Redesigning a nanobody against TerB

The target is TerB, a tellurite resistance protein from Planctomycetota, and the binder is a nanobody. The site is an awkward mixture. Its helices carry acidic residues (D41, D62, D70) and basic ones (R45, K77) around a greasy surface made by V44, M48, F65, M69 and L73, while the nearby loops offer the small polar residues T39, S40 and S61. A binder has to bury hydrophobic side chains here without leaving charges badly matched.

Target sequence, TerB: MSLFDDVLGDSDAFSEKSFGPQEGFAGILISASACDGHTSDEEVRGVMKILGRMKLYSRLSDSNFGSMMDRLLGVLKKGGPEKLIQKSIPAIPPELRETAFVNACDIVLADGVVENDEKEFIDQMMRQLEIEGNRAKTIIKVMVYKNKG

Starting nanobody sequence: QVQLVESGGGLVQAGGSLRLSCAVSGRTSGIRTAGWFRQAPGKEREFVATISWSGGTTLYADSVKGRFTISRDTAKNMVFLQMNSLKIEDTALYYCAVSFLSLEFLLDGRGLYFYWGQGTQVTVSS

Computed backbone of the complex, before any changes:
């Protein structure tokens, strides 16, 4: 941080360390769990289980994984889901955009009930991850089938 | 990898006291939070108390406030639970747990602990 950052105060561009692919992907999933303005330890644990199955995270120590999660949850607590999405989207490698969308939908649609906050979140993710509309509809339908039970 | 071993459980009369200990070993650098949980027969595991590792900030379940005290010794990697004024309903298997996440992300205490011990039985008799 430079003295210039302190003087300018409110600029998000001056205060933020950029996210890498690990932070970006996890950030989207955490944002999905909090899309109605609330998140619980149970929801975050669900996100952690998803991440634990991915090769992207397979070489992180428990300590480094914990530090990453603290950073992301800190951004969520301070700036809300919109701030976390804003930092996360640019860090998603293009080849993981559909993967991020699928997993975000899985989280949002977990109970099989879709309300306005969930619909708005999914629509936002479709636009920001640049998911083609027919593909997004297919993914949503599949996630509805997956989450019955 | 982290291992936790609880001790200090036993049979005690209502109104009595017990002190539980938890020895934490293994890759302990980066631990940020420790806690105690309990599970009575036929019930879900419930939160008892948590403490931040570096700062010592504590949080307690309402049912134990004023009677139980969590503490830790960071130099020895120990976690303690002092239980006073014990009631029959305190009977349970008590578990120690640690997390690499900060306490503020464990405020409801359920799902962000990385490692758990095997538990120590506390039985409170009338």
């Amino acid at each position: 941080m430079s003295l210039f950052d302190d003087v300018l105060g409110d600029s998000d561009a001056f205060s933020e360390k950029s996210f890498g692919p690990q932070e970006g992907f996890a950030g989207i999933l955490i944002s999905a769990s909090a899309c109605d303005g609330h998140t619980s330890d149970e929801e975050v644990r669900g996100v952690m289980k998803i991440l634990g199955r991915m090769k992207l995270y397979s070489r992180l120590s428990d300590s480094n994984f914990g530090s990453m999660m603290d950073r992301l949850l800190g951004v969520l607590k301070k700036g809300g889901p919109e701030k976390l999405i804003q930092k996360s989207i640019p860090a998603i490698p293009p080849e993981l955009r559909e993967t991020a969308f699928v997993n975000a939908c899985d989280i949002v649609l977990a109970d099989g009930v879709v309300e306005n906050d969930e619909k708005e979140f999914i629509d936002q993710m479709m636009r920001q991850l640049e998911i083609e509309g027919n593909r997004a509809k297919t993914i949503i339908k599949v996630m509805v089938y997956k989450n019955k039970g | 990898q982290v291992q936790l071993v609880e001790s200090g459980g036993g049979l005690v009369q209502a109104g009595g006291s017990l002190r539980l200990s938890c020895a934490v070993s293994g890759r302990t650098s980066g631990i940020r939070t420790a806690g105690w949980f309990r599970q009575a027969p036929g019930k879900e595991r419930e939160f008892v108390a948590t403490i931040s590792w570096s700062g010592g900030t504590t949080l307690y379940a309402d049912s134990v406030k004023g009677r139980f005290t969590i503490s830790r010794d960071t130099a020895k990697n120990m976690v303690f639970l002092q239980m006073n004024s014990l009631k029959i309903e305190d009977t349970a298997l008590y578990y120690c747990a640690v997390s690499f996440l900060s306490l503020e992300f464990l405020l409801d205490g359920r799902g962000l602990y990385f490692y758990w011990g095997q538990g120590t039985q506390v039985t409170v008799s009338s």

Residues are numbered sequentially along each chain, not by an antibody scheme. In the starting model, R32 in the binder's CDR1 formed a salt bridge with the target's D70, and the long CDR3 supplied everything else. There, F100, L101, F105, L112 and F114 made the hydrophobic contacts, S102 hydrogen-bonded to D70, E104 paired with K77, and Y115 hydrogen-bonded to D62. The binder's D108 sat near the target's D41, two negative charges close together. The structures and the direction of every change in binding were computed, and no experiment has confirmed them.

If the binder was given Y115S, it was predicted to bind the target worse, so the starting design remained the incumbent. Y115, near the end of CDR3, had hydrogen-bonded to the target's D62. The variant's pose was too uncertain to show what S115 did instead. Serine keeps a hydroxyl but is much smaller and has no ring, so it probably could not fill tyrosine's place.

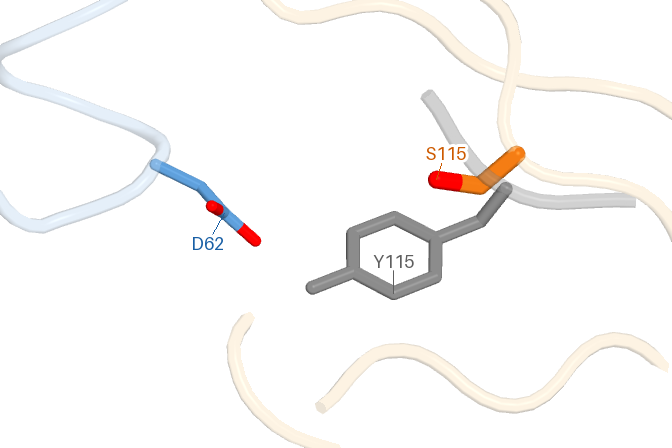
Close-up of Y115S laid onto the earlier design's pose, with the old side chain in gray, the new one in orange and the target's D62 in blue. Only one of the repeated predictions is pictured each time, with dashes for its possible hydrogen bonds; the text goes by what most predictions agree on, which may be fewer bonds.

Engineered together into the incumbent, L101E and F105W were predicted to loosen binding, and neither was kept. In CDR3, L101 had rested against the target's G66 and M69, and F105 against D70, L73 and G74. No reliable new contacts could be read for either replacement. A charged glutamate is a poor match for the greasy M69, which may have contributed, but the pair does not show how much the larger tryptophan mattered.

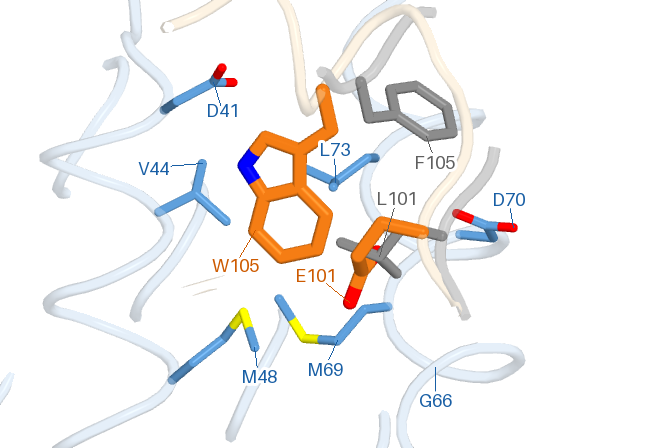
Close-up of L101E and F105W laid onto the earlier design's pose, with target residues including G66, M69, D70 and L73.

Carrying F105G and G111D, the binder was predicted to bind worse than the incumbent, which stayed in place. F105 had covered the target's D70, L73 and G74, while G111 had only a marginal contact with D41 and R45. The modelled placement of the variant was not dependable. Glycine has no side chain to cover L73, a likely cost, though the new aspartate at 111 may have added its own.

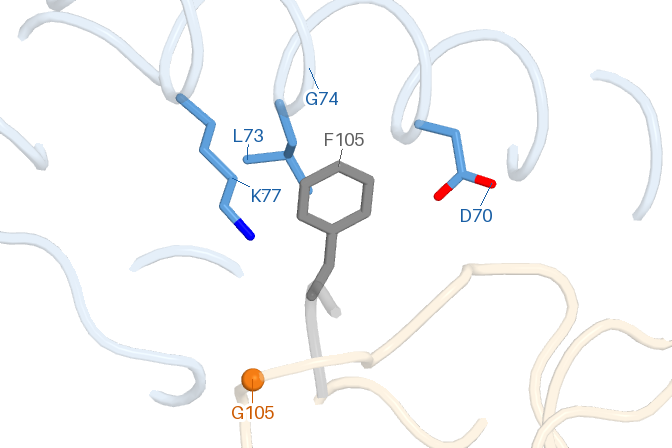
Close-up of F105G laid onto the earlier design's pose, with the target's D70, L73, G74 and K77.

If the binder was given T28I, it was predicted to bind the target better, and this variant became the incumbent. Residue 28 lies in CDR1 and had no steady contact with the target either before or after the replacement. The one recorded gain was elsewhere, a hydrogen bond from the backbone of the binder's D108 to the target's D41. The contacts do not explain how a change at 28 would bring that about.

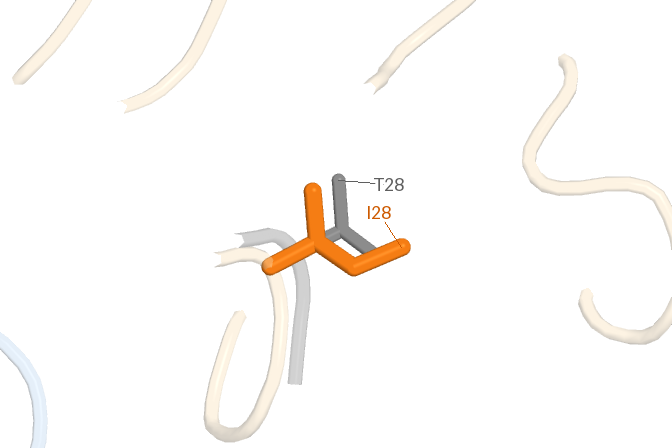
Close-up of T28I, with no target residue close enough to be drawn.

Engineered into the new incumbent, R110G was predicted to loosen binding greatly, and it was dropped. R110, in CDR3, had used its backbone to hydrogen-bond to the target's D41. No trustworthy contact could be assigned to G110. Since glycine also has a backbone able to form hydrogen bonds, the old contact alone does not explain so large a predicted loss.

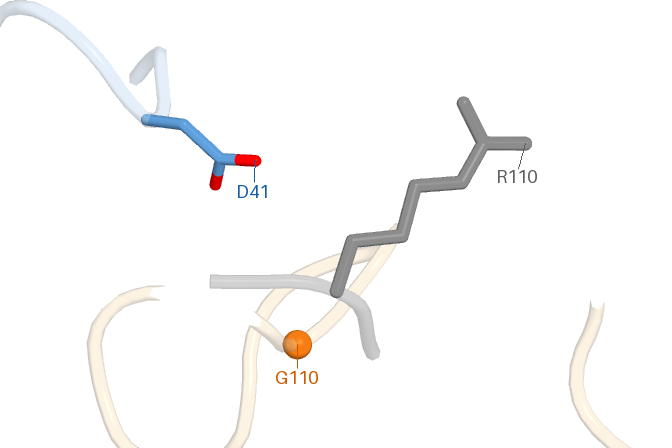
Close-up of R110G, with the target's D41.

Carrying R32K and L112V, the binder was predicted to bind far better than the incumbent, and both replacements were carried forward. In CDR1, K32 kept the salt bridge to the target's D70 but lost arginine's hydrogen bond to S67. In CDR3, V112 kept the contacts with D41, V44 and R45 and added M48. Elsewhere, Y115 now also lay against D62, while the backbone hydrogen bond from G109 to D41 disappeared. The smaller valine may have settled better against this surface, but the two replacements came together and the credit cannot be divided.

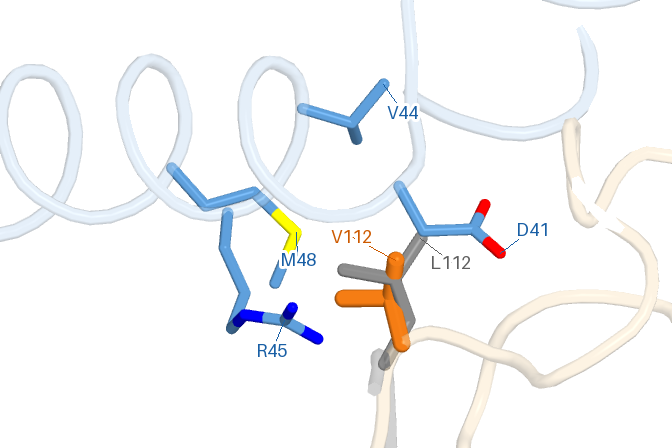
Close-up of L112V, with the target's D41, V44, R45 and M48.

If the binder was given Y115E, it was predicted to bind the target far worse, and the incumbent stood. Y115 had both hydrogen-bonded to the target's D62 and lain against it. E115 instead brought a negative charge close to that acidic residue. Repulsion between the two is a likely reason for the loss.

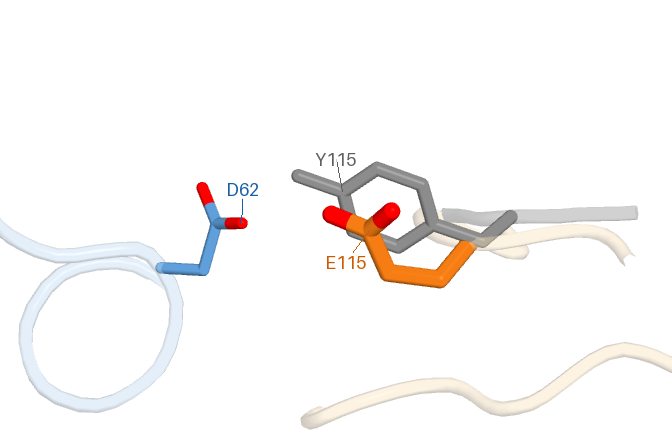
Close-up of Y115E, with the target's D62.

Engineered together into the incumbent, L101T and F114G were predicted to loosen binding greatly, and neither was adopted. L101 had covered the target's G66 and M69, and F114 had covered M48, D62 and F65. Neither replacement could be placed with confidence. Both remove hydrophobic bulk from a greasy part of the site, which probably hurt, though the shares of the two cannot be separated.

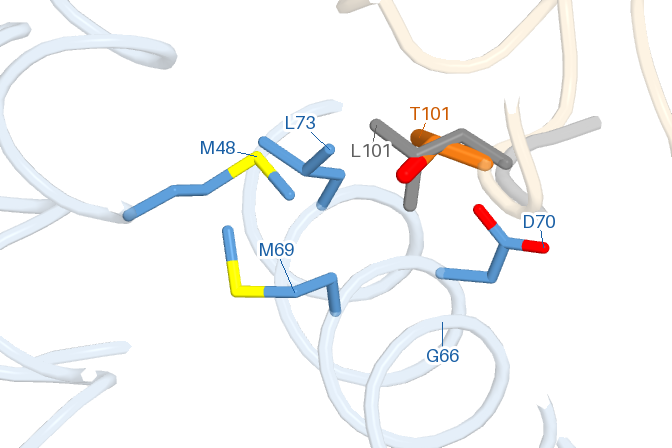
Close-up of L101T, with the target's M48, G66, M69, D70 and L73.

Carrying D108Y and Y115N, the binder was predicted to bind far worse than the incumbent, which was retained. Despite its like charge, D108 had lain against the target's D41 and hydrogen-bonded to it through its backbone. Y115 had made its usual hydrogen bond and close contact with D62. The new positions of both side chains were unclear. Asparagine is smaller than tyrosine and lacks its ring, so lost contact at D62 is a plausible part of the cause, with the effect of D108Y unresolved.

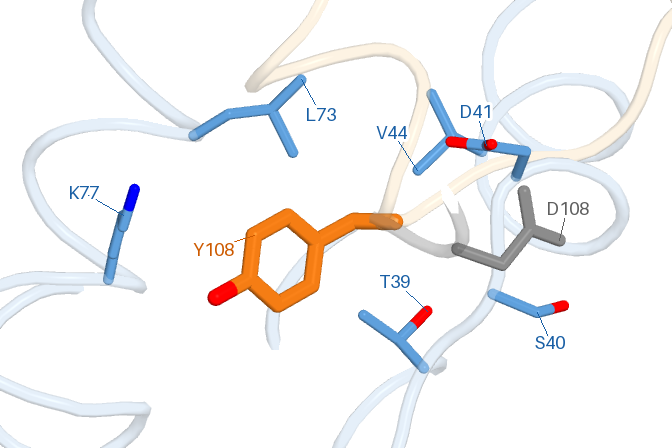
Close-up of D108Y laid onto the earlier design's pose, with target residues including T39, S40, D41 and V44.

If the binder was given L107Y and R110G, it was predicted to bind the target better, and this pair gave a new incumbent. Y107 kept the contacts of L107 with the target's T39 and S40, kept its backbone hydrogen bond to D41, and reached V44 as well. G110 hydrogen-bonded to D41 through its backbone. The side chain of D108 now hydrogen-bonded to the backbone of D41, and the backbone of G109 to D41, while S102 lost a hydrogen bond to D70 and G111 one to R45. The larger, aromatic tyrosine probably helped by covering more of the target. R110G had looked harmful on its own in an earlier background, so its effect seems to depend on its surroundings.

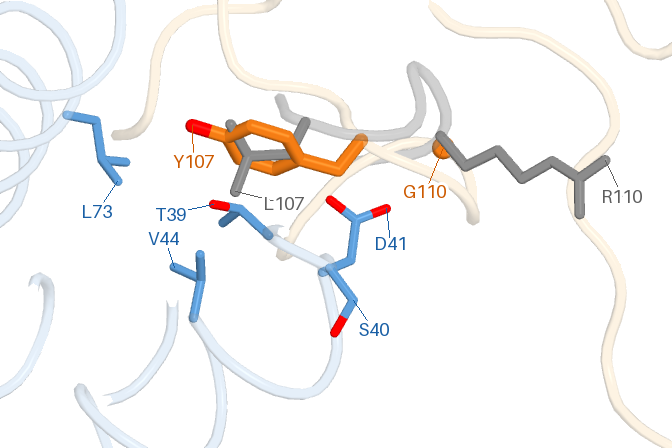
Close-up of L107Y and R110G, with the target's T39, S40, D41, V44 and L73.

Engineered together into the incumbent, G110H and G111Q were predicted to loosen binding greatly, and the glycines were kept. Both had hydrogen-bonded to the target's D41 through their backbones. H110 still formed a hydrogen bond to D41, but Q111 had only a slight contact with it. S102 regained a hydrogen bond to D70, and Y113 newly touched V44 and M48, yet Y107 lost T39 and S40, and F105 lost K77. Two bulkier side chains may have crowded this tight stretch.

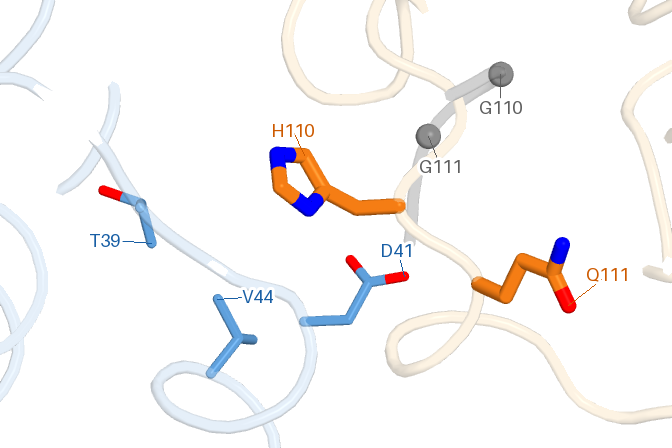
Close-up of G110H and G111Q, with the old binder laid onto the new pose and the target's T39, D41 and V44.

Carrying D108T and G111N, the binder was predicted to bind far worse than the incumbent, which remained. D108 had touched the target's S40 and hydrogen-bonded to D41 through both its backbone and its side chain. T108 kept only a faint contact with D41, and N111 had no steady one. A hydrogen bond from S102 to D70 was gained, but K32 lost S67, F105 lost K77 and V112 lost D41. Replacing aspartate removed a like charge near D41, so the lost contacts apparently outweighed any relief.

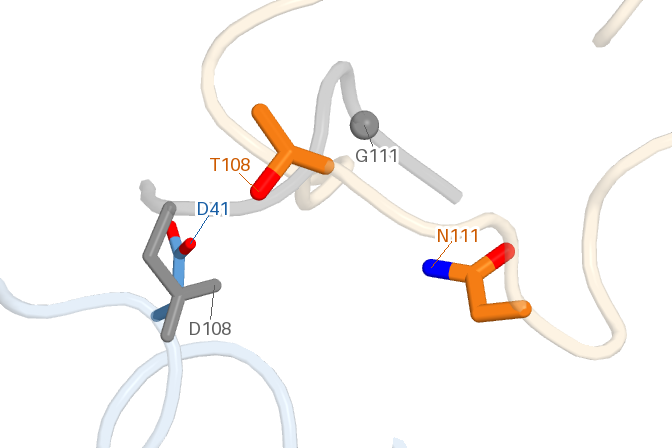
Close-up of D108T and G111N, with the old binder laid onto the new pose and the target's D41.

If the binder was given K32N and G109N, it was predicted to bind the target far worse, and neither replacement was kept. K32 had hydrogen-bonded to the target's S67 and formed a salt bridge with D70, while G109 had hydrogen-bonded to D41 through its backbone. The model gave no firm view of either new residue. Asparagine is uncharged and cannot replace the salt bridge, a probable cost, though G109N may also have contributed.

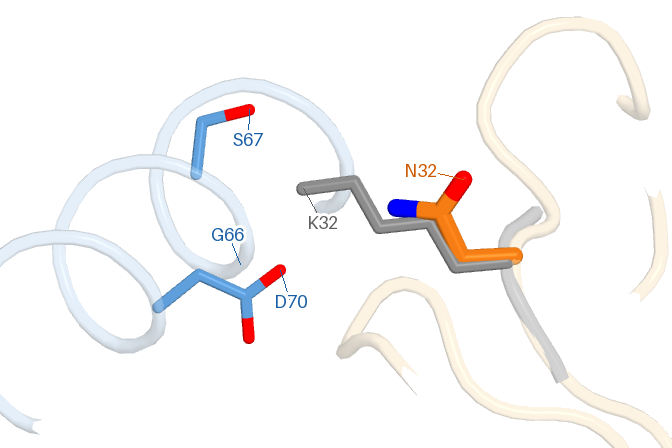
Close-up of K32N laid onto the earlier design's pose, with the target's G66, S67 and D70.

Engineered together into the incumbent, S102N and Y107S were predicted to loosen binding, and the incumbent was unchanged. N102 kept the backbone hydrogen bond to the target's D70 and added a second hydrogen bond and closer contact. S107, however, lost every steady contact that Y107 had made with T39, S40, V44 and D41. G110 also lost its backbone hydrogen bond to D41, while G111 gained one to R45. Serine is probably too small to cover what tyrosine covered, and the gains at D70 did not make up for it.

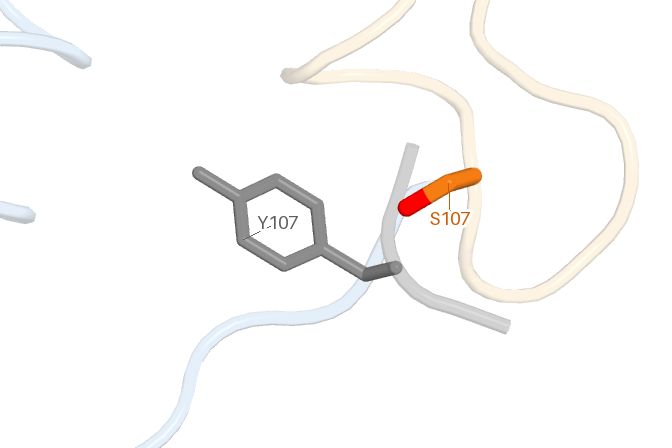
Close-up of Y107S, with the old binder laid onto the new pose and no target residue close enough to be drawn.

Carrying F105L and V112L, the binder was predicted to bind far worse than the incumbent, so F105 and V112 stayed. L105 kept D70 but lost the target's L73, G74 and K77, and L112 kept D41, V44 and R45 but lost M48. The salt bridge from E104 to K77 disappeared too, as did the contacts of Y107 with V44 and of D108 with S40. S102 and D108 gained contacts with D70 and D41 respectively. Leucine lacks phenylalanine's broad aromatic face, which may explain the thinner coverage at 105, but the pair leaves the cause shared.

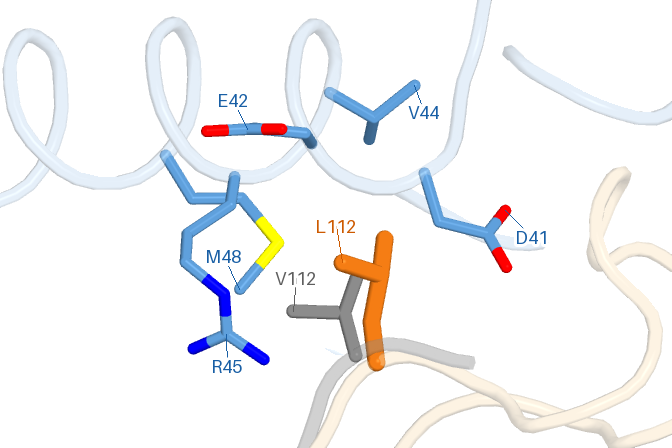
Close-up of V112L, with the target's D41, E42, V44, R45 and M48.

If the binder was given Y115N, it was predicted to bind the target far worse, and the replacement was rejected. N115 was left with only a marginal contact with the target's D62, in place of tyrosine's hydrogen bond and close packing. E104 lost its salt bridge to K77 and F114 its contact with D62, while S102 gained a hydrogen bond to D70 and G111 one to R45. Asparagine is polar but smaller and not aromatic, so polarity alone was probably not enough here.

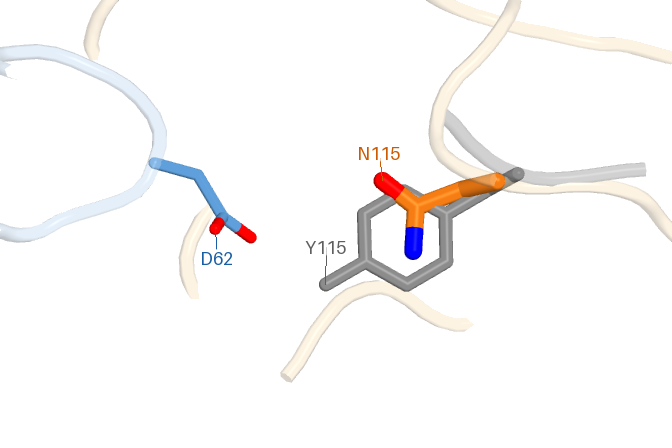
Close-up of Y115N, with the target's D62.

The overall best was therefore the variant that brought in L107Y and R110G, on top of T28I, R32K and L112V. It was predicted to bind far better than the starting design, and its modelled interface was confident.

Final nanobody sequence: QVQLVESGGGLVQAGGSLRLSCAVSGRISGIKTAGWFRQAPGKEREFVATISWSGGTTLYADSVKGRFTISRDTAKNMVFLQMNSLKIEDTALYYCAVSFLSLEFLYDGGGVYFYWGQGTQVTVSS

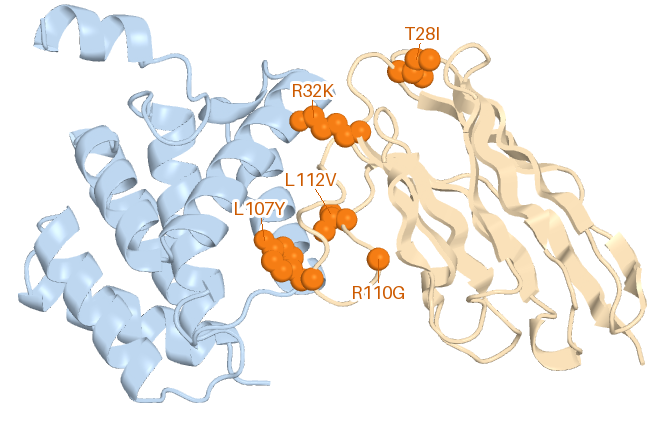
The whole final complex, with the target in pale blue, the binder in pale orange and the side chains that differ from the start as orange spheres.

Taken together, the predictions favor a binder that meets this site with a long CDR3 and one basic anchor from CDR1. At 32 they favor a positive charge facing the target's D70: lysine served in the best design, and neutral asparagine appeared only in a losing pair. At 115 they favor tyrosine against D62, the clearest lesson of the run, since serine, glutamate and asparagine each lost when tried alone.

Along the greasy surface, the predictions favor phenylalanine at 105 over tryptophan, glycine or leucine, and hydrophobic side chains at 101 and 114, although all of those replacements were tested in pairs. Valine at 112 and tyrosine at 107 look favorable with the same reservation. Near D41, they favor keeping D108 despite its like charge, and keeping glycine at 109, 110 and 111, where the backbone makes the contacts. The caution is that G110 looked harmful before the later replacements were in place. The things to avoid are added negative charge beside D62, small or polar substitutes for the large hydrophobic residues, and bulk in the glycine stretch. The benefit of T28I remains a prediction without a visible cause.